The target is a GST C-terminal domain-containing protein from Cyanobacteriota, possibly represented here by a single domain. Its site combines a hydrophobic helical patch with neighbouring loops that offer polar side chains and exposed backbone.

Target sequence: MEVKGGLFEILSKIKARPGLYIGRPSLSDLFIFLAGYKTARRELGIEPTVEEMRFYQEFHQFVEKKYNLHTSNAWAKIILLYCPDEKQGFERFFQLLEEFQQLGSQEIPADGIEDKEVIMSCVS

The binder is a 116-residue nanobody with the starting sequence: EVQLVESGGGLVQPGRSLTLSCAASGFSVSTAIMGWYRQAPGKQRELVAAINGTTILYADSVKGRFTISRDNAKNSIYLQMNSLRPEDTALYYCAALLRDSPDRYWGQGTQVTVSS

Co-folded model of the target and the binder:
Amino acid sequence: MEVKGGLFEILSKIKARPGLYIGRPSLSDLFIFLAGYKTARRELGIEPTVEEMRFYQEFHQFVEKKYNLHTSNAWAKIILLYCPDEKQGFERFFQLLEEFQQLGSQEIPADGIEDKEVIMSCVS
Amino acid sequence: EVQLVESGGGLVQPGRSLTLSCAASGFSVSTAIMGWYRQAPGKQRELVAAINGTTILYADSVKGRFTISRDNAKNSIYLQMNSLRPEDTALYYCAALLRDSPDRYWGQGTQVTVSS
């Protein structure tokens, strides 16, 4: 059973044709779009999938850990910090998203075993 | 109005030191991600150093030679550049990433030229 039309499908479409959805390949514009997308679905009563919930709850910390930078600023600003412009930030986001999704498919739930570093060692 | 004003650039010989300053207005440097970037002719602008809270980051090419610092009372950041090399020659920019704005703010830049 596949769910279509969700967060990751729209992200795939934006990656392929950013001009159509957000006007240009821009990390900051993408972030604003995603905030609006989340807000609209919440106001319409559309429940996030487990994978969407994981993105909303964990992606910020994943980006903080990747760059060893702890901030209350949005993950978009952390990514942009390391990029010369918005286009490279946009491209970097999709690289990080792919890493995040692959890591999630290999992780065991956190409320299980204390020795989770052994479980994560195969990724790095 | 957000403003960033860099100063302290100049022409120096290899092996010498310079300190760059960036005075900020319109926001507090203590609540922003603050950074120094540089752009050499024909190259893309690159991150040199950043400071946010107690976290400090450096590009590999400057680690051990450059030090970023922040003075909240003067609402300023600094870049101490030691053991300067010709490849450090660039236009150096102060930048700010603020929680309440989607854009990265830039100063006008200060030129550092390392040449004999």
């Amino acid at each position: 059973m596949e769910v279509k039309g969700g967060l990751f499908e729209i992200l795939s479409k934006i990656k392929a044709r950013p001009g159509l959805y957000i006007g240009r390949p821009s990390l900051s514009d993408l972030f604003i779009f995603l905030a609006g997308y989340k807000t609209a679905r919440r106001e319409l009563g559309i429940e996030p999938t487990v994978e969407e919930m994981r993105f909303y709850q964990e992606f910020h910390q994943f980006v903080e850990k990747k760059y060893n930078l702890h901030t209350s600023n949005a993950w978009a600003k952390i990514i942009l910090l390391y990029c010369p412009d918005e286009k490279q930030g946009f491209e970097r986001f999709f690289q990080l998203l792919e890493e995040f999704q692959q890591l999630g498919s290999q992780e065991i739930p956190a409320d299980g075993i204390e020795d989770k570093e052994v479980i994560m060692s195969c990724v790095s | 109005e957000v403003q960033l004003v860099e100063s302290g650039g100049g022409l120096v010989q290899p092996g010498r030191s310079l300190t760059l300053s960036c005075a900020a207005s319109g926001f507090s440097v203590s609540t922003a991600i603050m950074g120094w970037y540089r752009q050499a002719p024909g190259k893309q602008r690159e991150l040199v150093a950043a400071i946010n809270g107690t976290t400090i980051l450096y590009a590999d090419s400057v680690k051990g030679r450059f030090t970023i610092s922040r003075d909240n009372a003067k609402n300023s950041i600094y870049l101490q550049m030691n053991s300067l090399r010709p490849e450090d020659t660039a236009l150096y920019y102060c930048a700010a990433l603020l929680r309440d704005s989607p854009d990265r703010y830039w100063g006008q830049g200060t030129q550092v030229t390392v040449s004999s």

Numbering is sequential along each chain and follows no antibody scheme. All structures and effects on binding are computed predictions rather than measurements.

Initially, binder residues I33, Y37, L47 and A50 gather around target L81. CDR2 meets the target loop at L69 to T71, while CDR3 reaches target K77, L80 and the helix bearing S28 and I32. Each step mutates the current lead, the best binder so far, and is compared with it.

The first step, N52→E, replaces a CDR2 asparagine that hydrogen-bonds to target T71 and the H70 backbone. Carrying it, the binder forms a predicted interaction far weaker than that of the starting design. No reliable pose emerges, so a poorly accommodated charge is only one possible explanation.

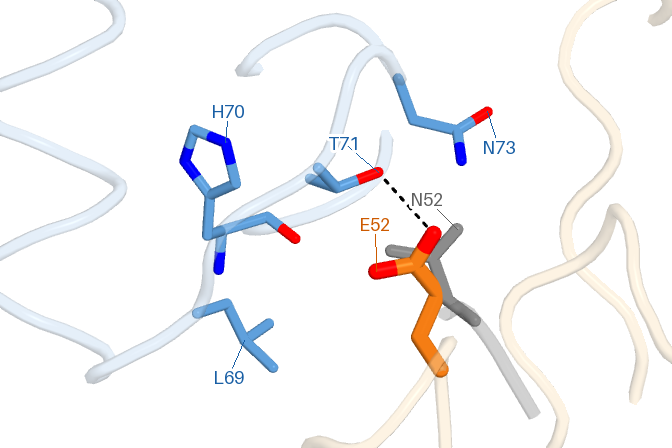
N52→E beside target H70, T71 and N73, with the old side chain gray, the new one orange and target residues blue. In every panel, a dashed line is a polar contact in that particular model; the text follows the consensus of the predictions, so the two can differ.

In CDR1, I33→L alters a residue resting against target N73 and L81. Predicted binding is essentially preserved, and the current lead stays. Leucine loses N73 but retains L81, suggesting that the hydrophobic contact matters more.

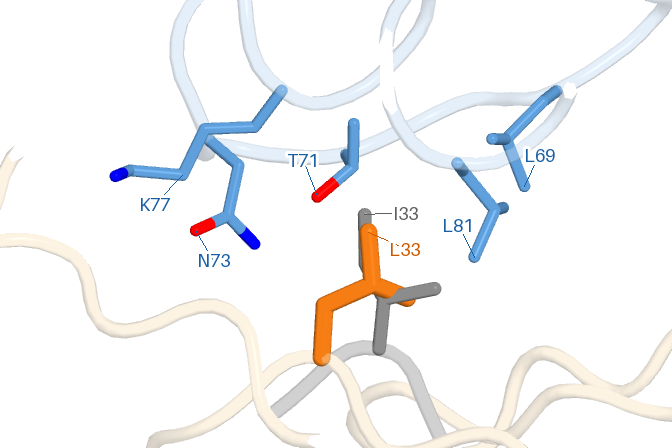
I33→L with target N73 and L81.

Here N52→E, at the contact with target H70 and T71, is examined with D103→G, at a CDR3 position lacking a steady partner. Predicted binding is greatly enhanced, and this variant becomes the current lead. E52 hydrogen-bonds to target T71 and N73, and the G103 backbone takes over from P102 in bonding to target S28. Binder L97 gains target L81, while T55 loosens from target L69. Since N52→E alone fares badly, D103→G appears decisive, perhaps by freeing the loop to settle or removing an unfavourable charge.

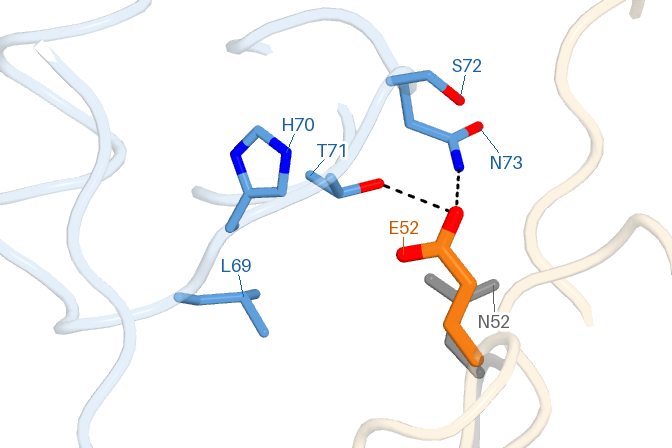
N52→E with target T71 and N73.

The next step pairs L57→R with R104→D. In CDR2, L57 lies by target L69 and Y82; in CDR3, R104 leans on target L80 and hydrogen-bonds to the backbone of L80, C83 and P84. Bearing both, the binder is predicted to bind far less strongly, and it cannot be placed with confidence. Aspartate cannot donate arginine's hydrogen bonds, a plausible cause, although the mutations are not separated.

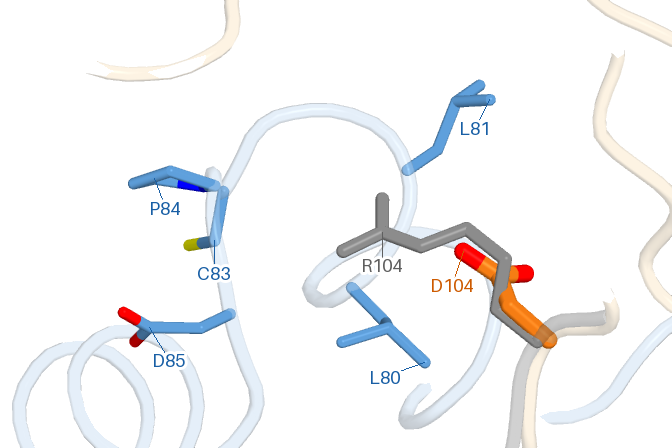
R104→D overlaid on the earlier pose, near target L80, C83 and P84.

R99→N with R104→M changes a CDR3 arginine bonded to target S72 and the one holding the target backbone at L80, C83 and P84. The variant is computed to be strongly affinity-lowering, and its placement is uncertain. Methionine offers length without hydrogen-bond donors, and asparagine may be too short for S72; either could contribute.

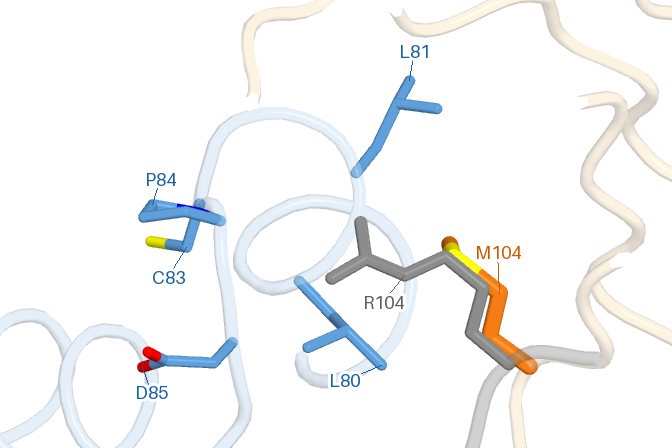
R104→M overlaid on the earlier pose, near target L80, C83 and P84.

T55→R, at a CDR2 residue that only grazes target L69 and I119, accompanies R104→Y at the same backbone-binding arginine. Compared with the current lead, the pair is predicted to reduce affinity sharply. R55 merely brushes target H70, while Y104 lies against target L80 and L81 without the hydrogen bonds. Aromatic packing may be a poor substitute, though R55 could share responsibility.

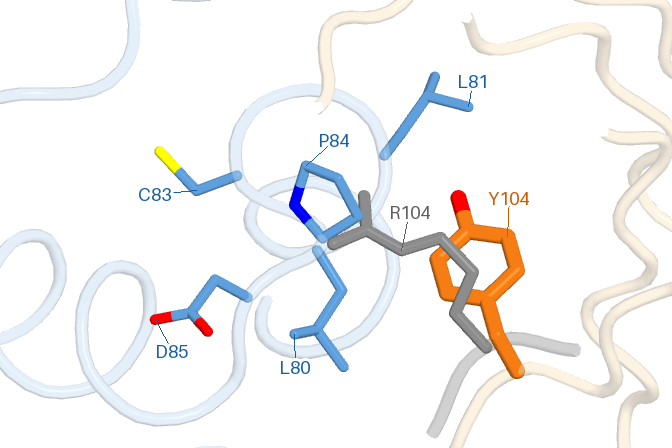
R104→Y with target L80, L81 and P84.

I33→Y and T55→F enlarge the residue touching target N73 and L81 and the one skimming target L69 and I119. With both, the modelled interaction is far weaker than the current lead's. Y33 contacts target T71 and L81, and F55 meets target L69. These contacts do not explain the loss.

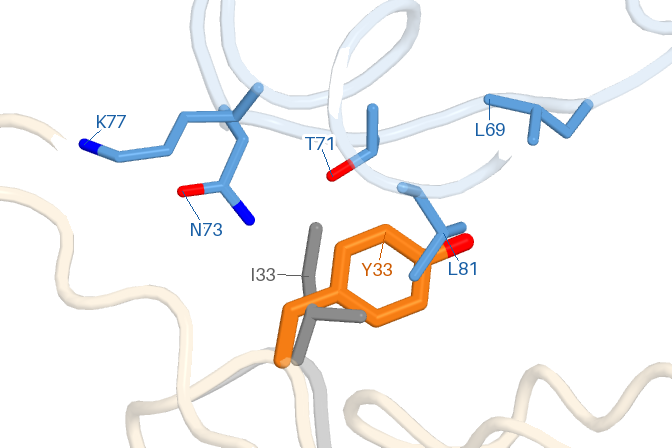
I33→Y with target T71, N73 and L81.

E52→N restores asparagine where glutamate bonds to target T71 and N73, while S101→W changes a CDR3 residue whose backbone bonds to target K77. Computed binding is about the same, and neither mutation is kept. N52 holds only T71, W101 preserves the backbone bond, and binder T55 regains target L69. A main-chain contact plausibly tolerates a new side chain, and glutamate at 52 appears dispensable here.

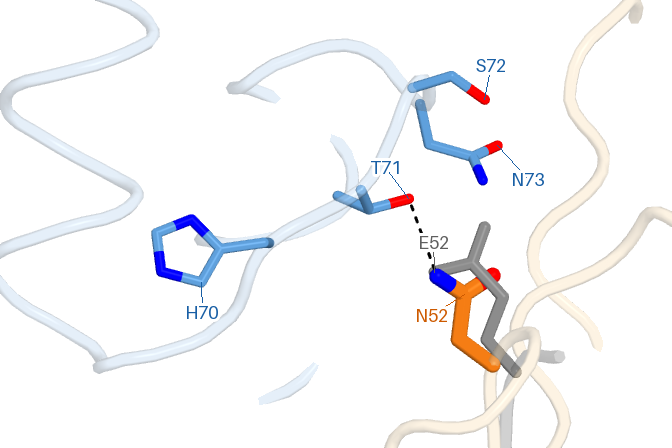
E52→N with target T71 and N73.

R104→N is then examined alone, replacing the arginine that engages target L80, C83 and P84. Predicted binding is diminished. N104 still touches L80 but makes none of the backbone bonds. Binder Y37 and W106 replace Q44 against target P84, and the G103 backbone gains a bond to target K77. These adjustments apparently cannot make up for arginine's reach and hydrogen-bond donors.

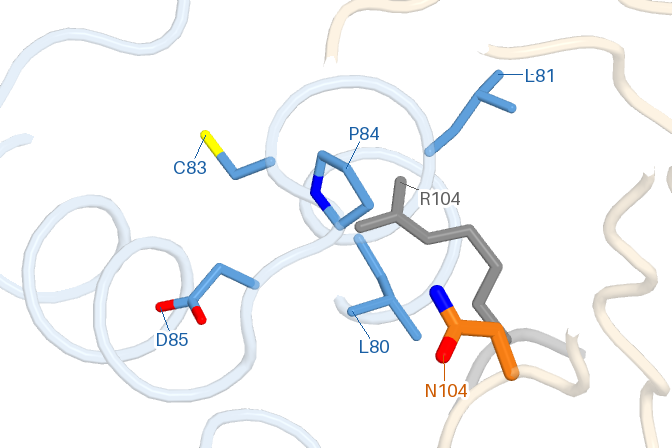
R104→N with target L80, C83 and P84.

Y58→F changes a CDR2 residue without steady target contact, and R99→K changes the partner of target S72. Bearing these mutations, the binder is expected to bind more strongly and becomes the current lead. F58 remains unengaged, whereas K99 both hydrogen-bonds to S72 and rests against it. Lysine may fit this loop more closely, but this step cannot apportion credit.

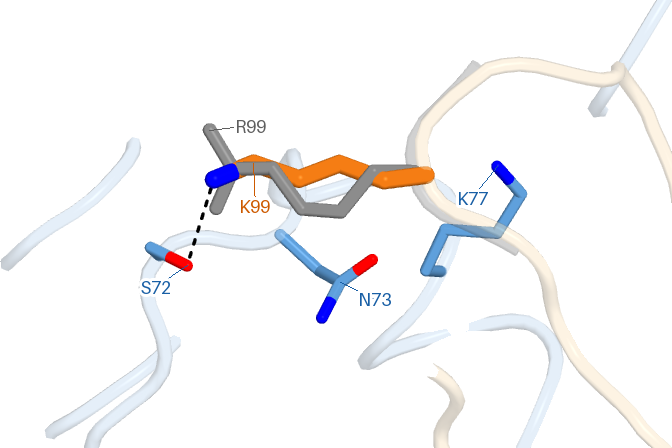
R99→K with target S72 and N73.

I33→N and L97→W replace the isoleucine on target N73 and L81 and the CDR3 leucine on target K77, L80 and L81. The variant is modelled as severely affinity-lowering, with no dependable binding geometry. Polarity at 33, crowding at 97, or both could disrupt the cluster around L81.

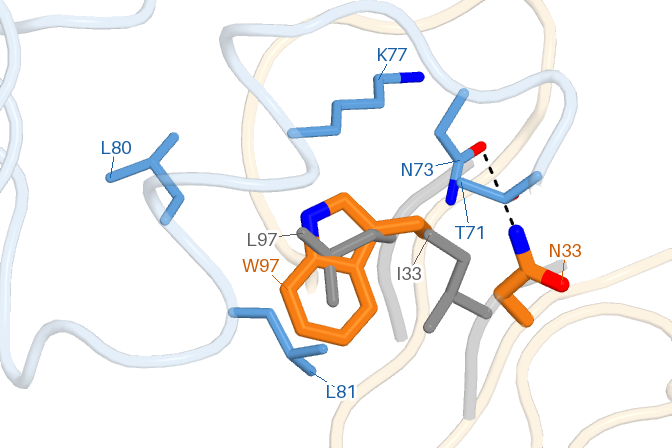
L97→W and I33→N with target N73, K77, L80 and L81.

I33→E alone puts a charge at the contact with target N73 and L81. It is predicted to reduce affinity greatly. The binder adopts a different pose, in which E33 forms a salt bridge with target R42 and a hydrogen bond with target Q57. The hydrophobic patch probably disfavours a carboxylate, and the new polar contacts seem not to compensate.

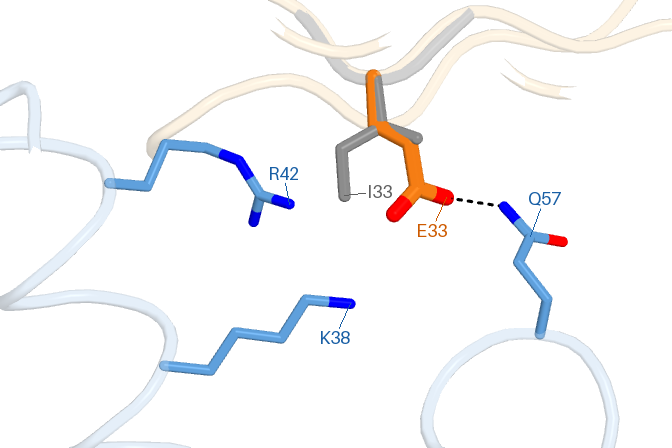
I33→E near target K38, R42 and Q57, with the old binder overlaid on the new pose.

L97→K and R104→D alter the leucine covering target K77, L80 and L81 and the arginine bonded to the adjoining target backbone. Carrying both, the binder has a far weaker predicted interaction, and no trustworthy pose results. Lysine would bring positive charge near target K77 and aspartate would face backbone carbonyls, so both may be unfavourable.

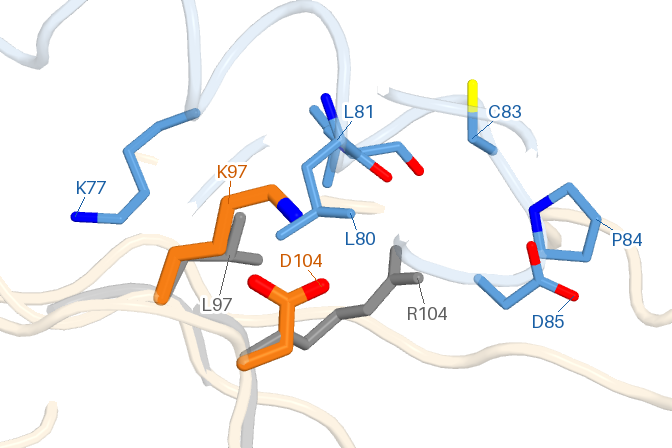
R104→D and L97→K overlaid on the earlier pose, near target K77, L80, L81 and P84.

I33→F, at the contact with target N73 and L81, comes with L57→T, where leucine now only skims target L69, L81 and Y82. Modelled binding is roughly preserved, and the current lead stands. F33 spreads over target L69, T71 and L81, T57 grazes target Y82, and binder K99 gains target N73. Position 33 therefore seems able to hold a nonpolar ring, unless the two mutations offset each other.

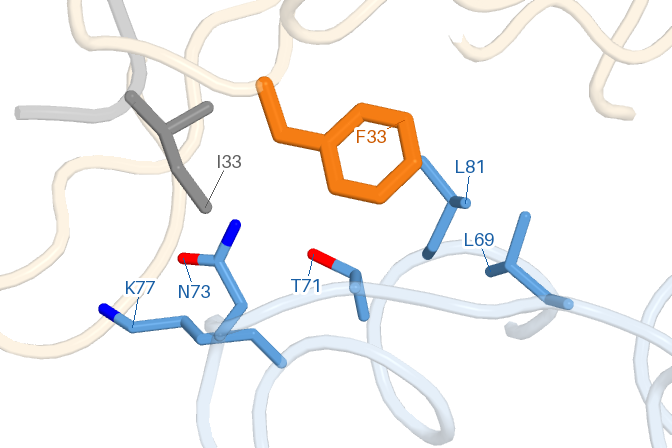
I33→F with target L69, T71 and L81.

Here L57→K is examined, replacing that same loose contact with target L69, L81 and Y82. Predicted binding is enhanced, and the mutation is carried forward. K57 lies along target L69 and hydrogen-bonds to the N68 backbone, while binder K99 shifts its packing from target S72 to N73. Lysine probably suits this edge because its hydrocarbon stem can cover a leucine while its amine reaches a carbonyl.

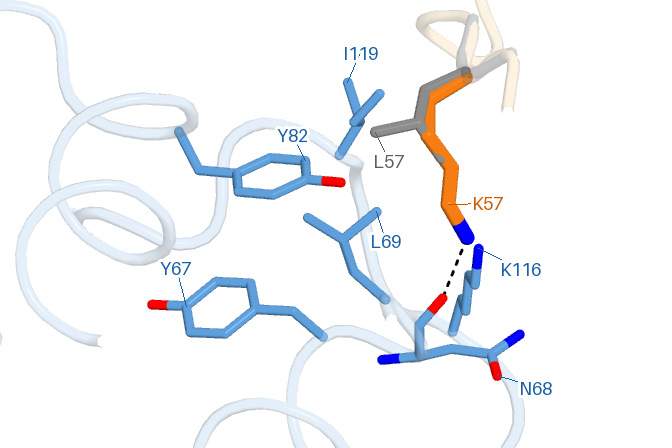
L57→K near target N68, L69 and Y82, with the old binder overlaid on the new pose.

F58→Y restores a hydroxyl at a position with no steady target partner. The binder is predicted to bind with about unchanged strength, and the current lead keeps F58. Y58 likewise makes no lasting contact, although binder K99 loses target N73. This indifference suggests that R99→K supplies the gain in the earlier pair.

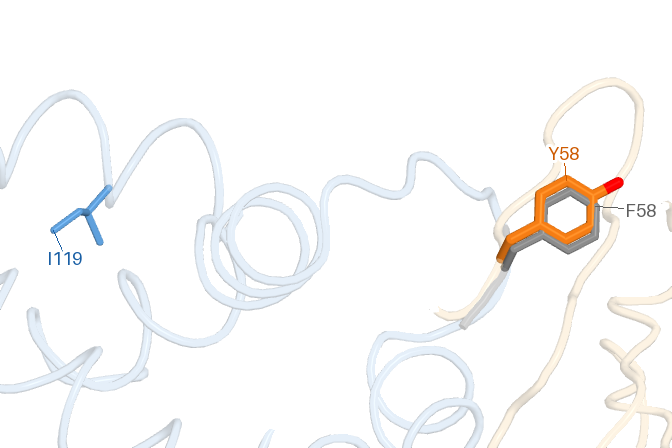
F58→Y with target I119.

E52→N, at the hydrogen bonds to target T71 and N73, is combined with P102→E, at a CDR3 proline resting on target I32. The pair is predicted to reduce affinity. N52 keeps only T71, and E102 lies against target F31 and I32; binder T55 gains target L69, while K99 loses target N73. Because E52→N is tolerated in another pairing, suspicion falls on losing proline's rigidity or placing charge on a hydrophobic surface, though P102→E is not tested alone.

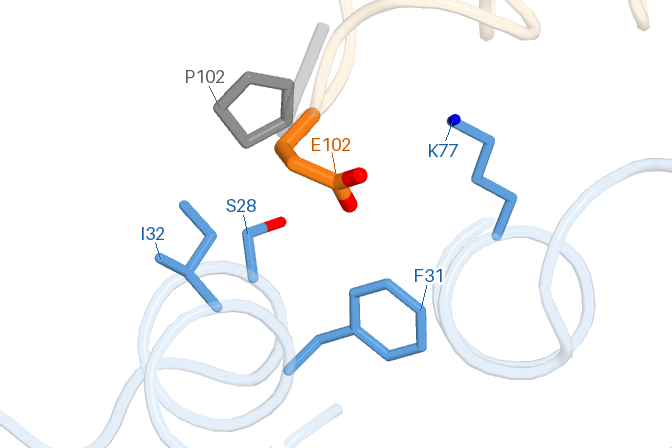
P102→E with target F31 and I32.

The best design overall carries N52→E, L57→K, Y58→F, R99→K and D103→G. Its interface is confidently modelled, and its predicted binding is far stronger than that of the starting design.

Final sequence: EVQLVESGGGLVQPGRSLTLSCAASGFSVSTAIMGWYRQAPGKQRELVAAIEGTTIKFADSVKGRFTISRDNAKNSIYLQMNSLRPEDTALYYCAALLKDSPGRYWGQGTQVTVSS

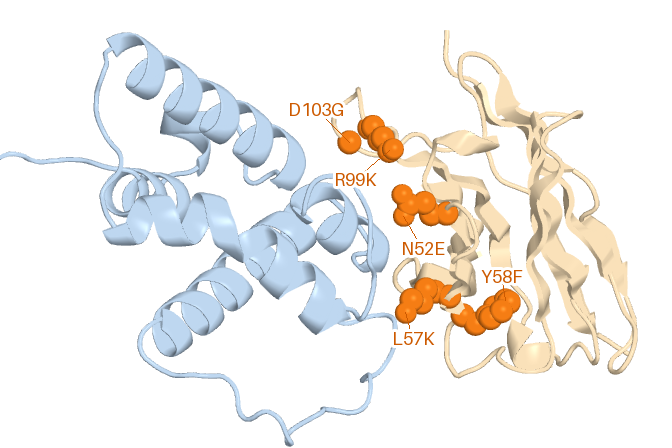
The final complex, with the target pale blue, the binder pale orange and side chains differing from the start as orange spheres.

For this target, the predictions favour a hydrophobic centre over target L80 and L81, built from binder I33, L47, A50 and L97, with Y37 bonding to the L81 backbone. Position 33 also accepts leucine and, in one pairing, phenylalanine. Around this centre they favour long hydrogen-bond donors: arginine at 104 for the target backbone at L80, C83 and P84, lysine at 57 for target N68, and lysine at 99 for target S72. Glycine at 103 and probably proline at 102 suit the target helix at S28 and I32, while position 52 offers target T71 a polar partner, with glutamate faring well only alongside G103. The predictions argue against replacing R104 or introducing a negative charge at 33 and, less certainly because the mutations are paired, against bulk or charge at 97 and an acidic residue at 102.